The binder covers a patch of the anti-sigma factor antagonist from Cellulomonas where a strand near the start of the chain runs beside an alanine-rich helix. The binder is a nanobody, and its residues are numbered sequentially along the chain. All structures and binding outcomes here come from computation, not measurement.

Target: MHRTTSITVQDDGTVTTVRLSGEIDVTTRDAGRRAVAAAAAGGLPVVLDLREVEFIDSSGVAFLLQCHRACTSAGLDCRLRDVPRQAEVVLTVLGLRDVLPVVRDHASAGR

Starting nanobody: QVQLQESGGGLVQPGGSLRLSCAASGTTLISNDVGWYRQAPGKERELVASILEGDNIYYAESVEGRFTISRDNVKNTLYLQMNSLKPEDTAMYYCRDFDTQSWGQGTQVTVSS

Here is the predicted structure of the unmutated complex.
Amino acid sequence: MHRTTSITVQDDGTVTTVRLSGEIDVTTRDAGRRAVAAAAAGGLPVVLDLREVEFIDSSGVAFLLQCHRACTSAGLDCRLRDVPRQAEVVLTVLGLRDVLPVVRDHASAGR
Amino acid sequence: QVQLQESGGGLVQPGGSLRLSCAASGTTLISNDVGWYRQAPGKERELVASILEGDNIYYAESVEGRFTISRDNVKNTLYLQMNSLKPEDTAMYYCRDFDTQSWGQGTQVTVSS
């Protein structure tokens, strides 16, 4: 059983959060691209929140890379948040952990 | 000095319609990236619809098919036509000019029976 993909764009005055849920695959591409373009127009750092993502494949990872590139081309910081285990495994297998930065919970002592 | 003024909000029954307007001065909305946000009590401000360069239009999934964003080049005015309104559309609605990063003061939309 899988969930329908959902995307929202929320702004708290300090970051813009693009919240993704369900399965992130080739079907996410067009709606996701438009959502991220609108998020970047807000001029704040962008967070891609993956807490409710249940599945991601290679097409979904390509989408995340495109999102990151769109934000950085606009001069904005872009980070992943709450990456679920399945997505973490996929990013690791593809060698992309260093390319897609993640929001850190504990930054001070762990250099 | 950029000023954005929303109007057209009000109280409406479920299933009703409203058209919001955003009149601008000190900027030209027809050449800028523009959008509508809404904020319900206790929630973050959500992007509802936007028009970006190249007539790239975004709608939040919760409003797609019911809301239409448009602008009038002659009047320098951005619109949001809201049809089939639901109680969950109740919020303060804000116009935004992304090029100047300006916000309006908002207009209240209340949908209740």

Initially, the nanobody's framework meets the strand, with Leu47 and Arg45 pairing backbone to backbone with the target's Val9 and Asp11. Its CDR2 and CDR3 loops cover the helix. Each round makes replacements in the incumbent, the best design so far, and is compared with it.

## Round 1

Q: What do L52Y in CDR2 and F98T in CDR3 do together?

A: Computed binding goes down sharply. The binder's Leu52 lies against the target's Ala37 and Ala38, and Phe98 against Ala41 and Gly42. The variant has no reliable modelled position. Added bulk at 52 or reduced nonpolar cover at 98 could be responsible.

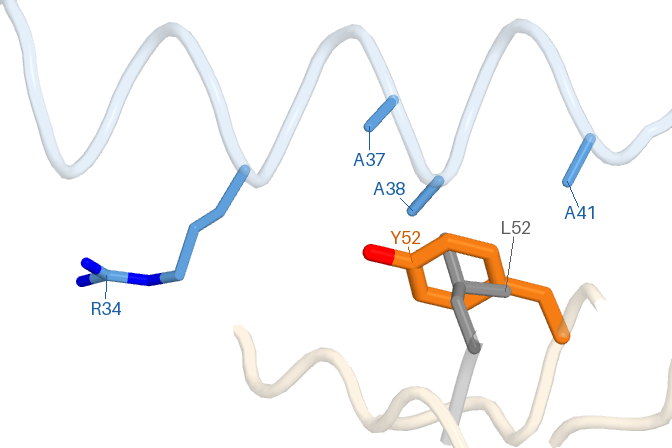
L52Y beside target Arg34, Ala37, Ala38 and Ala41, with the old side chain gray, the new one orange and target residues blue. In every panel, a dashed line is a polar contact in that particular model; the text counts only contacts that most of the models share.

## Round 2

Q: How does F98M fare alone?

A: It is predicted to be very damaging. Methionine keeps the nonpolar character but trades the flat ring over the target's Ala41 and Gly42 for a flexible chain. No dependable complex emerges, so in these surroundings nonpolar character alone seems insufficient.

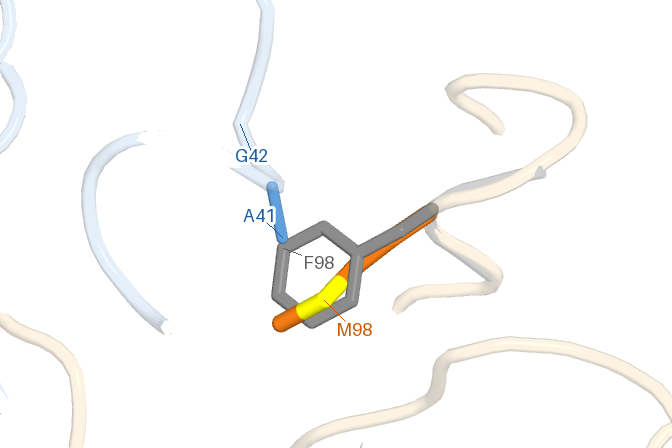
F98M overlaid on the incumbent's pose, near target Ala41 and Gly42.

## Round 3

Q: What follows from Q101R in CDR3?

A: Computed binding goes down. The binder's Gln101 hydrogen-bonds to the backbone of the target's Ala41. Arginine is longer and charged and may fit that spot poorly, though the variant's placement is too uncertain to tell.

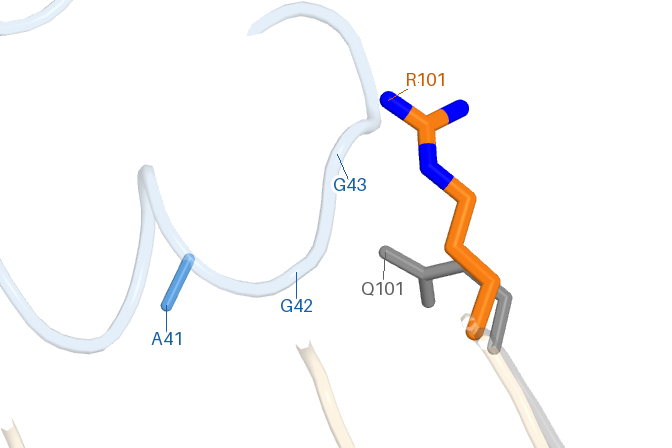
Q101R near target Ala41, Gly42 and Gly43.

## Round 4

Q: What happens when S50G, Y58L, R96K and F98Y are combined?

A: The set is predicted to be severely damaging. The binder's Ser50 only grazes the target's Ala38, but Tyr58 rests on Arg34 and Ala35, and Arg96 both forms a salt bridge with Asp11 and hydrogen-bonds to the Gly42 backbone. With Phe98 also changed and no trustworthy complex, the loss cannot be assigned to one replacement.

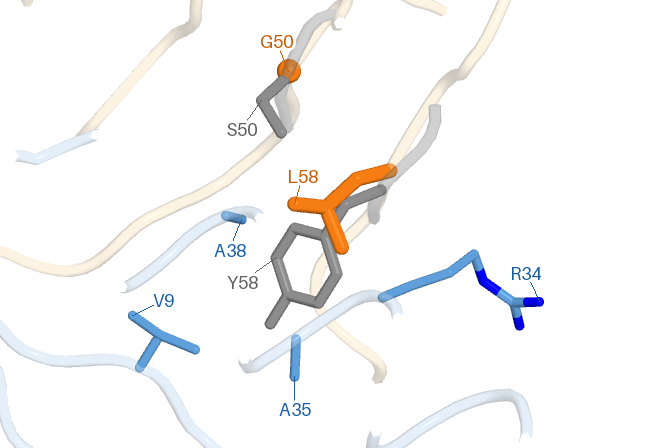
Y58L and S50G overlaid on the incumbent's pose, with target Val9, Arg34, Ala35 and Ala38.

## Round 5

Q: And L52E, Y58H, R96G and F98H?

A: Computed binding drops steeply, and the model cannot place the binder with confidence. Charged or more polar groups replace those covering the target's helix alanines, while glycine cannot form the salt bridge to Asp11. Any of these could contribute.

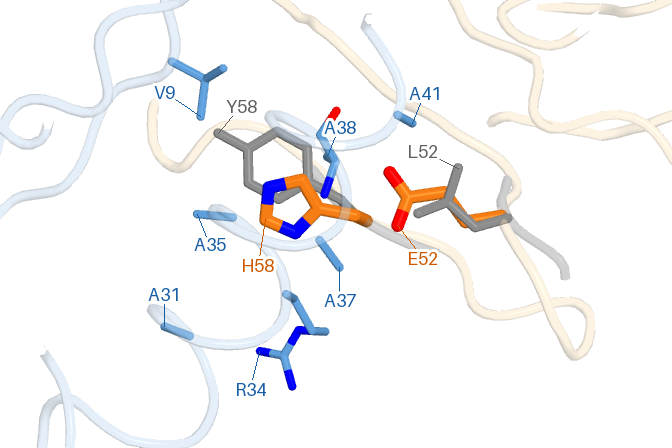
Y58H and L52E overlaid on the incumbent's pose, near target Arg34, Ala35, Ala37 and Ala38.

## Round 6

Q: What is the effect of L52Y, I57Q, Y58V and Q101A?

A: Together they are predicted to be highly damaging. The binder's Ile57 only brushes the target's Arg34, but valine at 58 offers much less surface than tyrosine, and alanine cannot make Gln101's side-chain hydrogen bond. The binding arrangement is unresolved, as is each replacement's share.

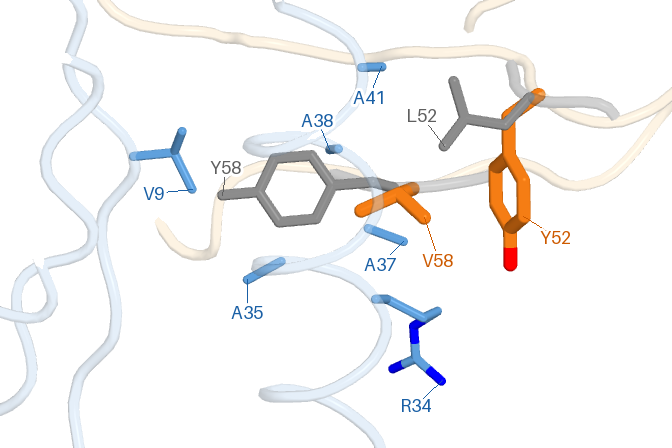
L52Y and Y58V overlaid on the incumbent's pose, near target Val9, Arg34, Ala37 and Ala38.

## Round 7

Q: How does I57E in CDR2 perform?

A: Computed binding goes far down. Isoleucine has only a glancing contact with the target's Arg34, and glutamate might be expected to attract that positive side chain. Yet no convincing complex forms, and the contacts do not explain why.

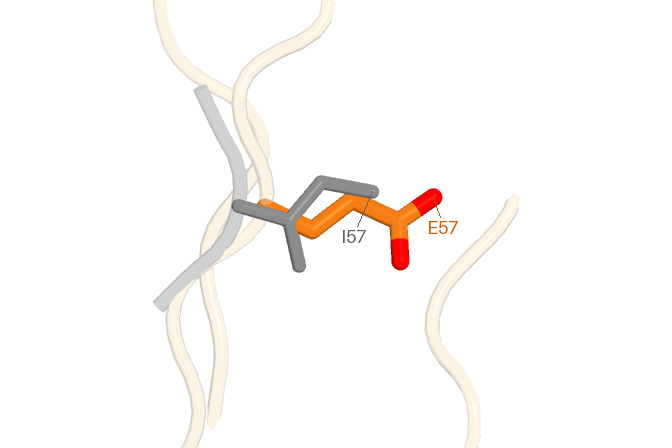
I57E overlaid on the incumbent's pose, with no target residue close enough to draw.

## Round 8

Q: What comes of L52N, I57T, Y58N and F98Y?

A: A large fall in computed binding results. Small polar side chains replace the CDR2 residues lying along the target's helix from Arg34 to Ala38. Lost nonpolar contact is a plausible cause, but the variant has no settled position to confirm it.

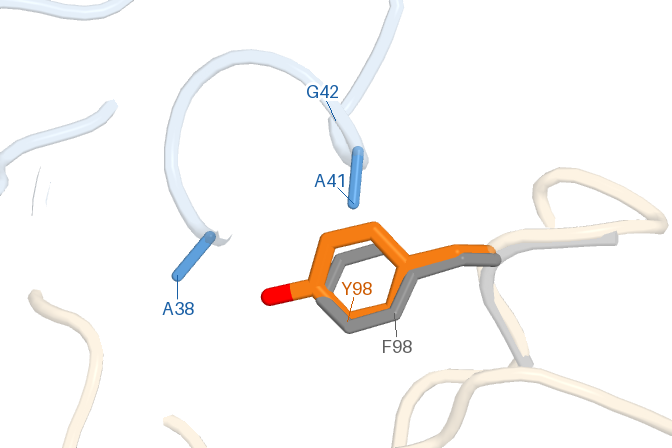
F98Y overlaid on the incumbent's pose, with target Ala38, Ala41 and Gly42.

## Round 9

Q: What does Y58R do by itself?

A: It is predicted to be strongly damaging, with no reliable docking. The ring covering the target's Arg34 and Ala35 gives way to a flexible, positive chain. Lost packing and repulsion from Arg34 may both matter.

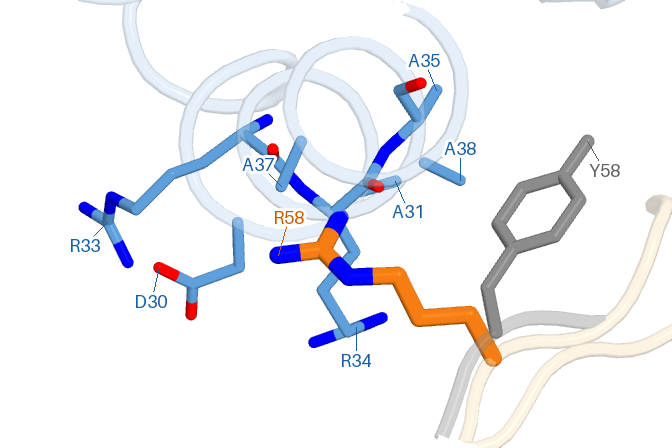
Y58R overlaid on the incumbent's pose, near target Arg33, Arg34, Ala35 and Ala38.

## Round 10

Q: Where does R96S in CDR3 leave the design?

A: Computed binding goes down heavily, and the complex becomes uncertain. Serine is uncharged and probably too short to link the target's Asp11 and Gly42 backbone as arginine does. This suggests that position 96 is an anchor.

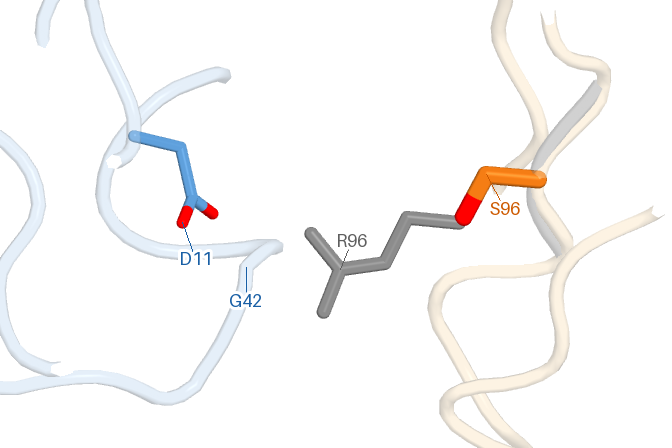
R96S overlaid on the incumbent's pose, with target Asp11 and Gly42.

## Round 11

Q: What about F98Y alone?

A: It is predicted to be tolerated, with essentially no change. Tyrosine covers the target's Ala41 and Gly42 as phenylalanine does. The binder's Glu44 gains contact with Gln10 and a salt bridge with Arg19, and Gln101 bonds to the Gly42 backbone, without net benefit. The starting design remains the incumbent, and F98Y alone does not account for the losses in rounds 4 and 8.

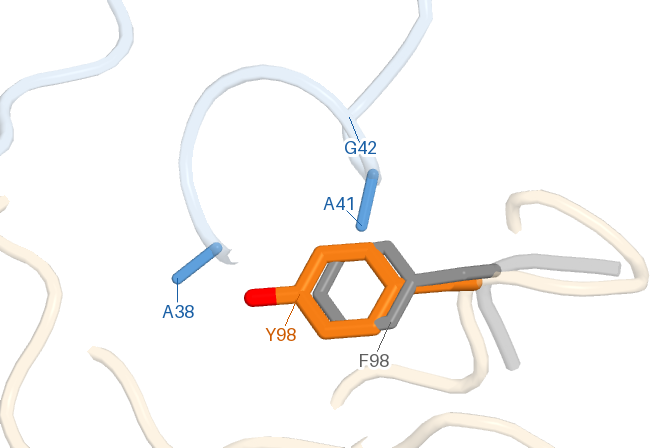
F98Y beside target Ala38, Ala41 and Gly42.

## Round 12

Q: How does I57D compare?

A: Computed binding goes up, and I57D is carried forward. Where isoleucine only skims the target's Arg34, Asp57 hydrogen-bonds to it through its own backbone, as does the binder's Asp55. Gln101 also gains a bond to the target's Gly42 backbone. Given the glutamate result, negative charge alone is not the explanation; the shorter aspartate may favor a loop shape that presents its backbone to Arg34.

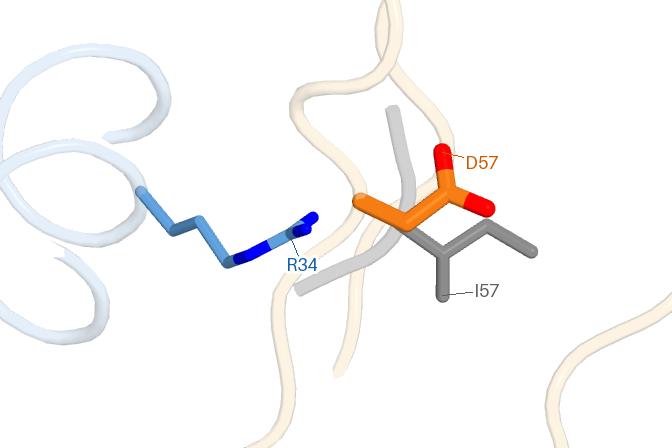
I57D beside target Arg34.

## Round 13

Q: What results from D33N in CDR1 along with L52V, D55S and F98M?

A: The combination is predicted to be advantageous and becomes the incumbent. The binder's Asn33 lightly touches the target's Ala41, where aspartate had no steady contact. Val52 sits on Ala37 and Ala41 instead of Ala37 and Ala38, while Tyr58 extends onto Ala38 and Asn56 meets Arg34.

In exchange, Ser55 loses the backbone bond to Arg34, Met98 packs only on Ala41, and Gln101 releases the Ala41 backbone. The smaller valine may let the helix settle differently, though no replacement is isolated. F98M, damaging alone in round 2, evidently depends on its surroundings.

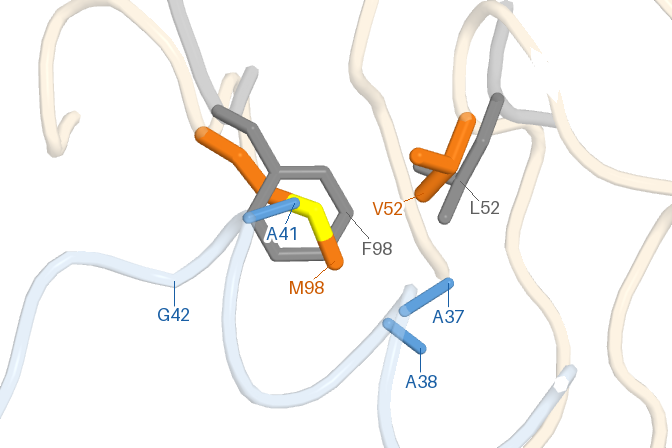
L52V and F98M with target Ala37, Ala38, Ala41 and Gly42.

## Round 14

Q: What do N56S and R96K do?

A: Computed binding rises, and both replacements are kept. The binder's Ser56 has less contact with the target's Arg34 than asparagine had, while Lys96 preserves the Asp11 salt bridge and the Gly42 backbone bond. Tyr37 now packs on Asp11, Arg45 adds a bond to that residue's backbone, and Met98 reaches Gly42. The gain may reflect closer seating, but neither replacement can take sole credit.

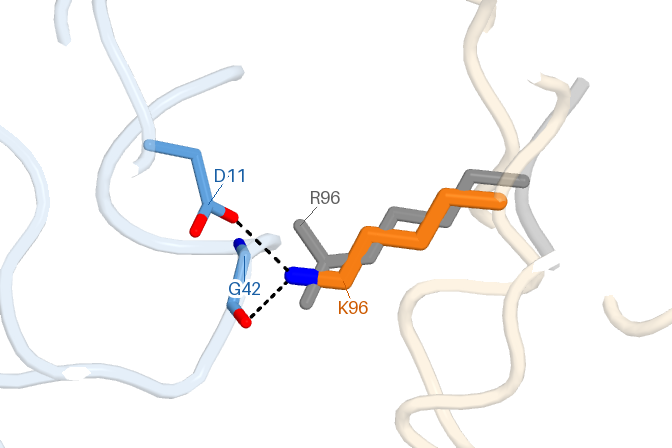
R96K with target Asp11 and Gly42.

## Round 15

Q: How do N33L, V52F, Y58R and K96Y fare together?

A: They are predicted to be very damaging, and no credible complex remains. The binder's Asn33 and Val52 fit against the target's Ala41, where larger groups may crowd. The Tyr58 ring is lost, and tyrosine at 96 cannot form a salt bridge with Asp11. Their separate effects are unknown.

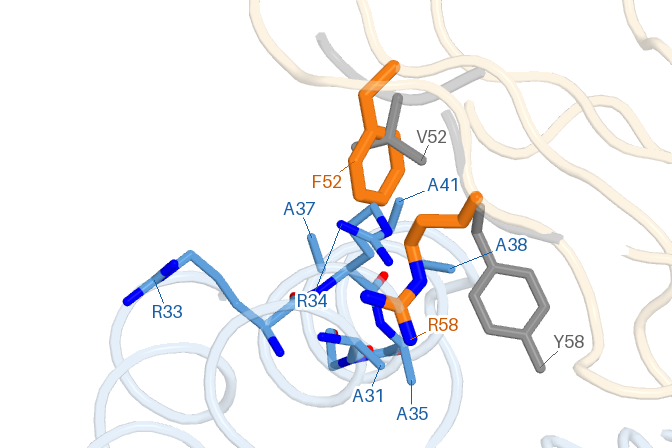
Y58R and V52F overlaid on the incumbent's pose, near target Arg34, Ala35, Ala37, Ala38 and Ala41.

## Round 16

Q: What does Y58R alone do in this incumbent?

A: Computed binding plunges, again without a dependable placement. The binder's Tyr58 here spans the target's Val9, Arg34, Ala35 and Ala38, bridging strand and helix. As in round 9, arginine seems unable to stand in for the ring.

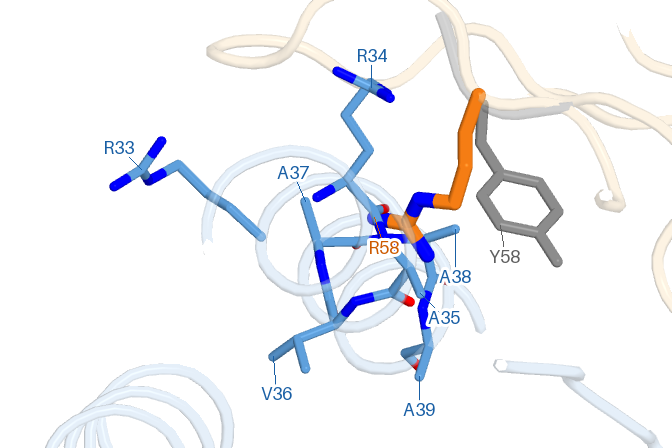
Y58R overlaid on the incumbent's pose, near target Arg33, Arg34, Ala35 and Ala38.

## What the target wants

The best design is that of round 14, carrying D33N, L52V, D55S, N56S, I57D, R96K and F98M. Its interface is confidently modelled, and its computed binding is far above that of the start.

Final nanobody: QVQLQESGGGLVQPGGSLRLSCAASGTTLISNNVGWYRQAPGKERELVASIVEGSSDYYAESVEGRFTISRDNVKNTLYLQMNSLKPEDTAMYYCKDMDTQSWGQGTQVTVSS

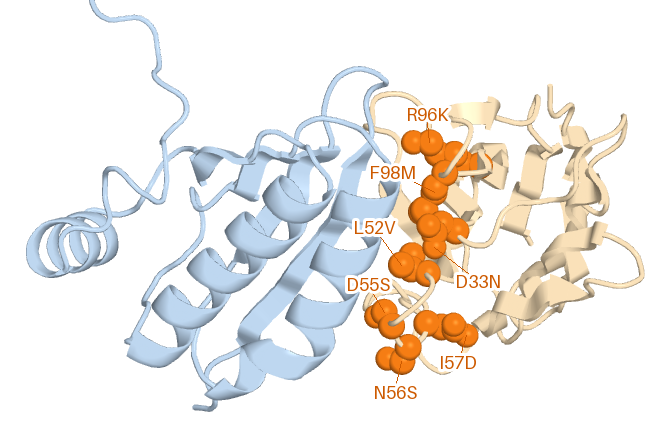
The final complex, with the target pale blue, the binder pale orange and side chains that differ from the start as orange spheres.

Along the strand, the predictions favor a long, positive side chain at binder position 96, lysine or arginine, linking the target's Asp11 and Gly42. The framework supports it: Arg45 and Leu47 pair with the strand, Tyr37 and Trp103 pack on Asp11, and Glu44 forms a salt bridge with Arg19. These framework positions were never varied.

On the helix, they favor tyrosine at binder position 58, a compact nonpolar residue at 52, and nonpolar cover for the target's Ala41 and Gly42 from 98, either an aromatic ring or, in the final setting, methionine. Gln101 supplies a hydrogen bond to the target's backbone. Aspartate is favored at 57, although its bond to Arg34 is not among the final design's steady contacts.

The predictions argue against arginine at 58 or 101, glutamate at 57 and serine at 96. Aromatic or polar residues at 52 also look risky, though they were tried only alongside other replacements.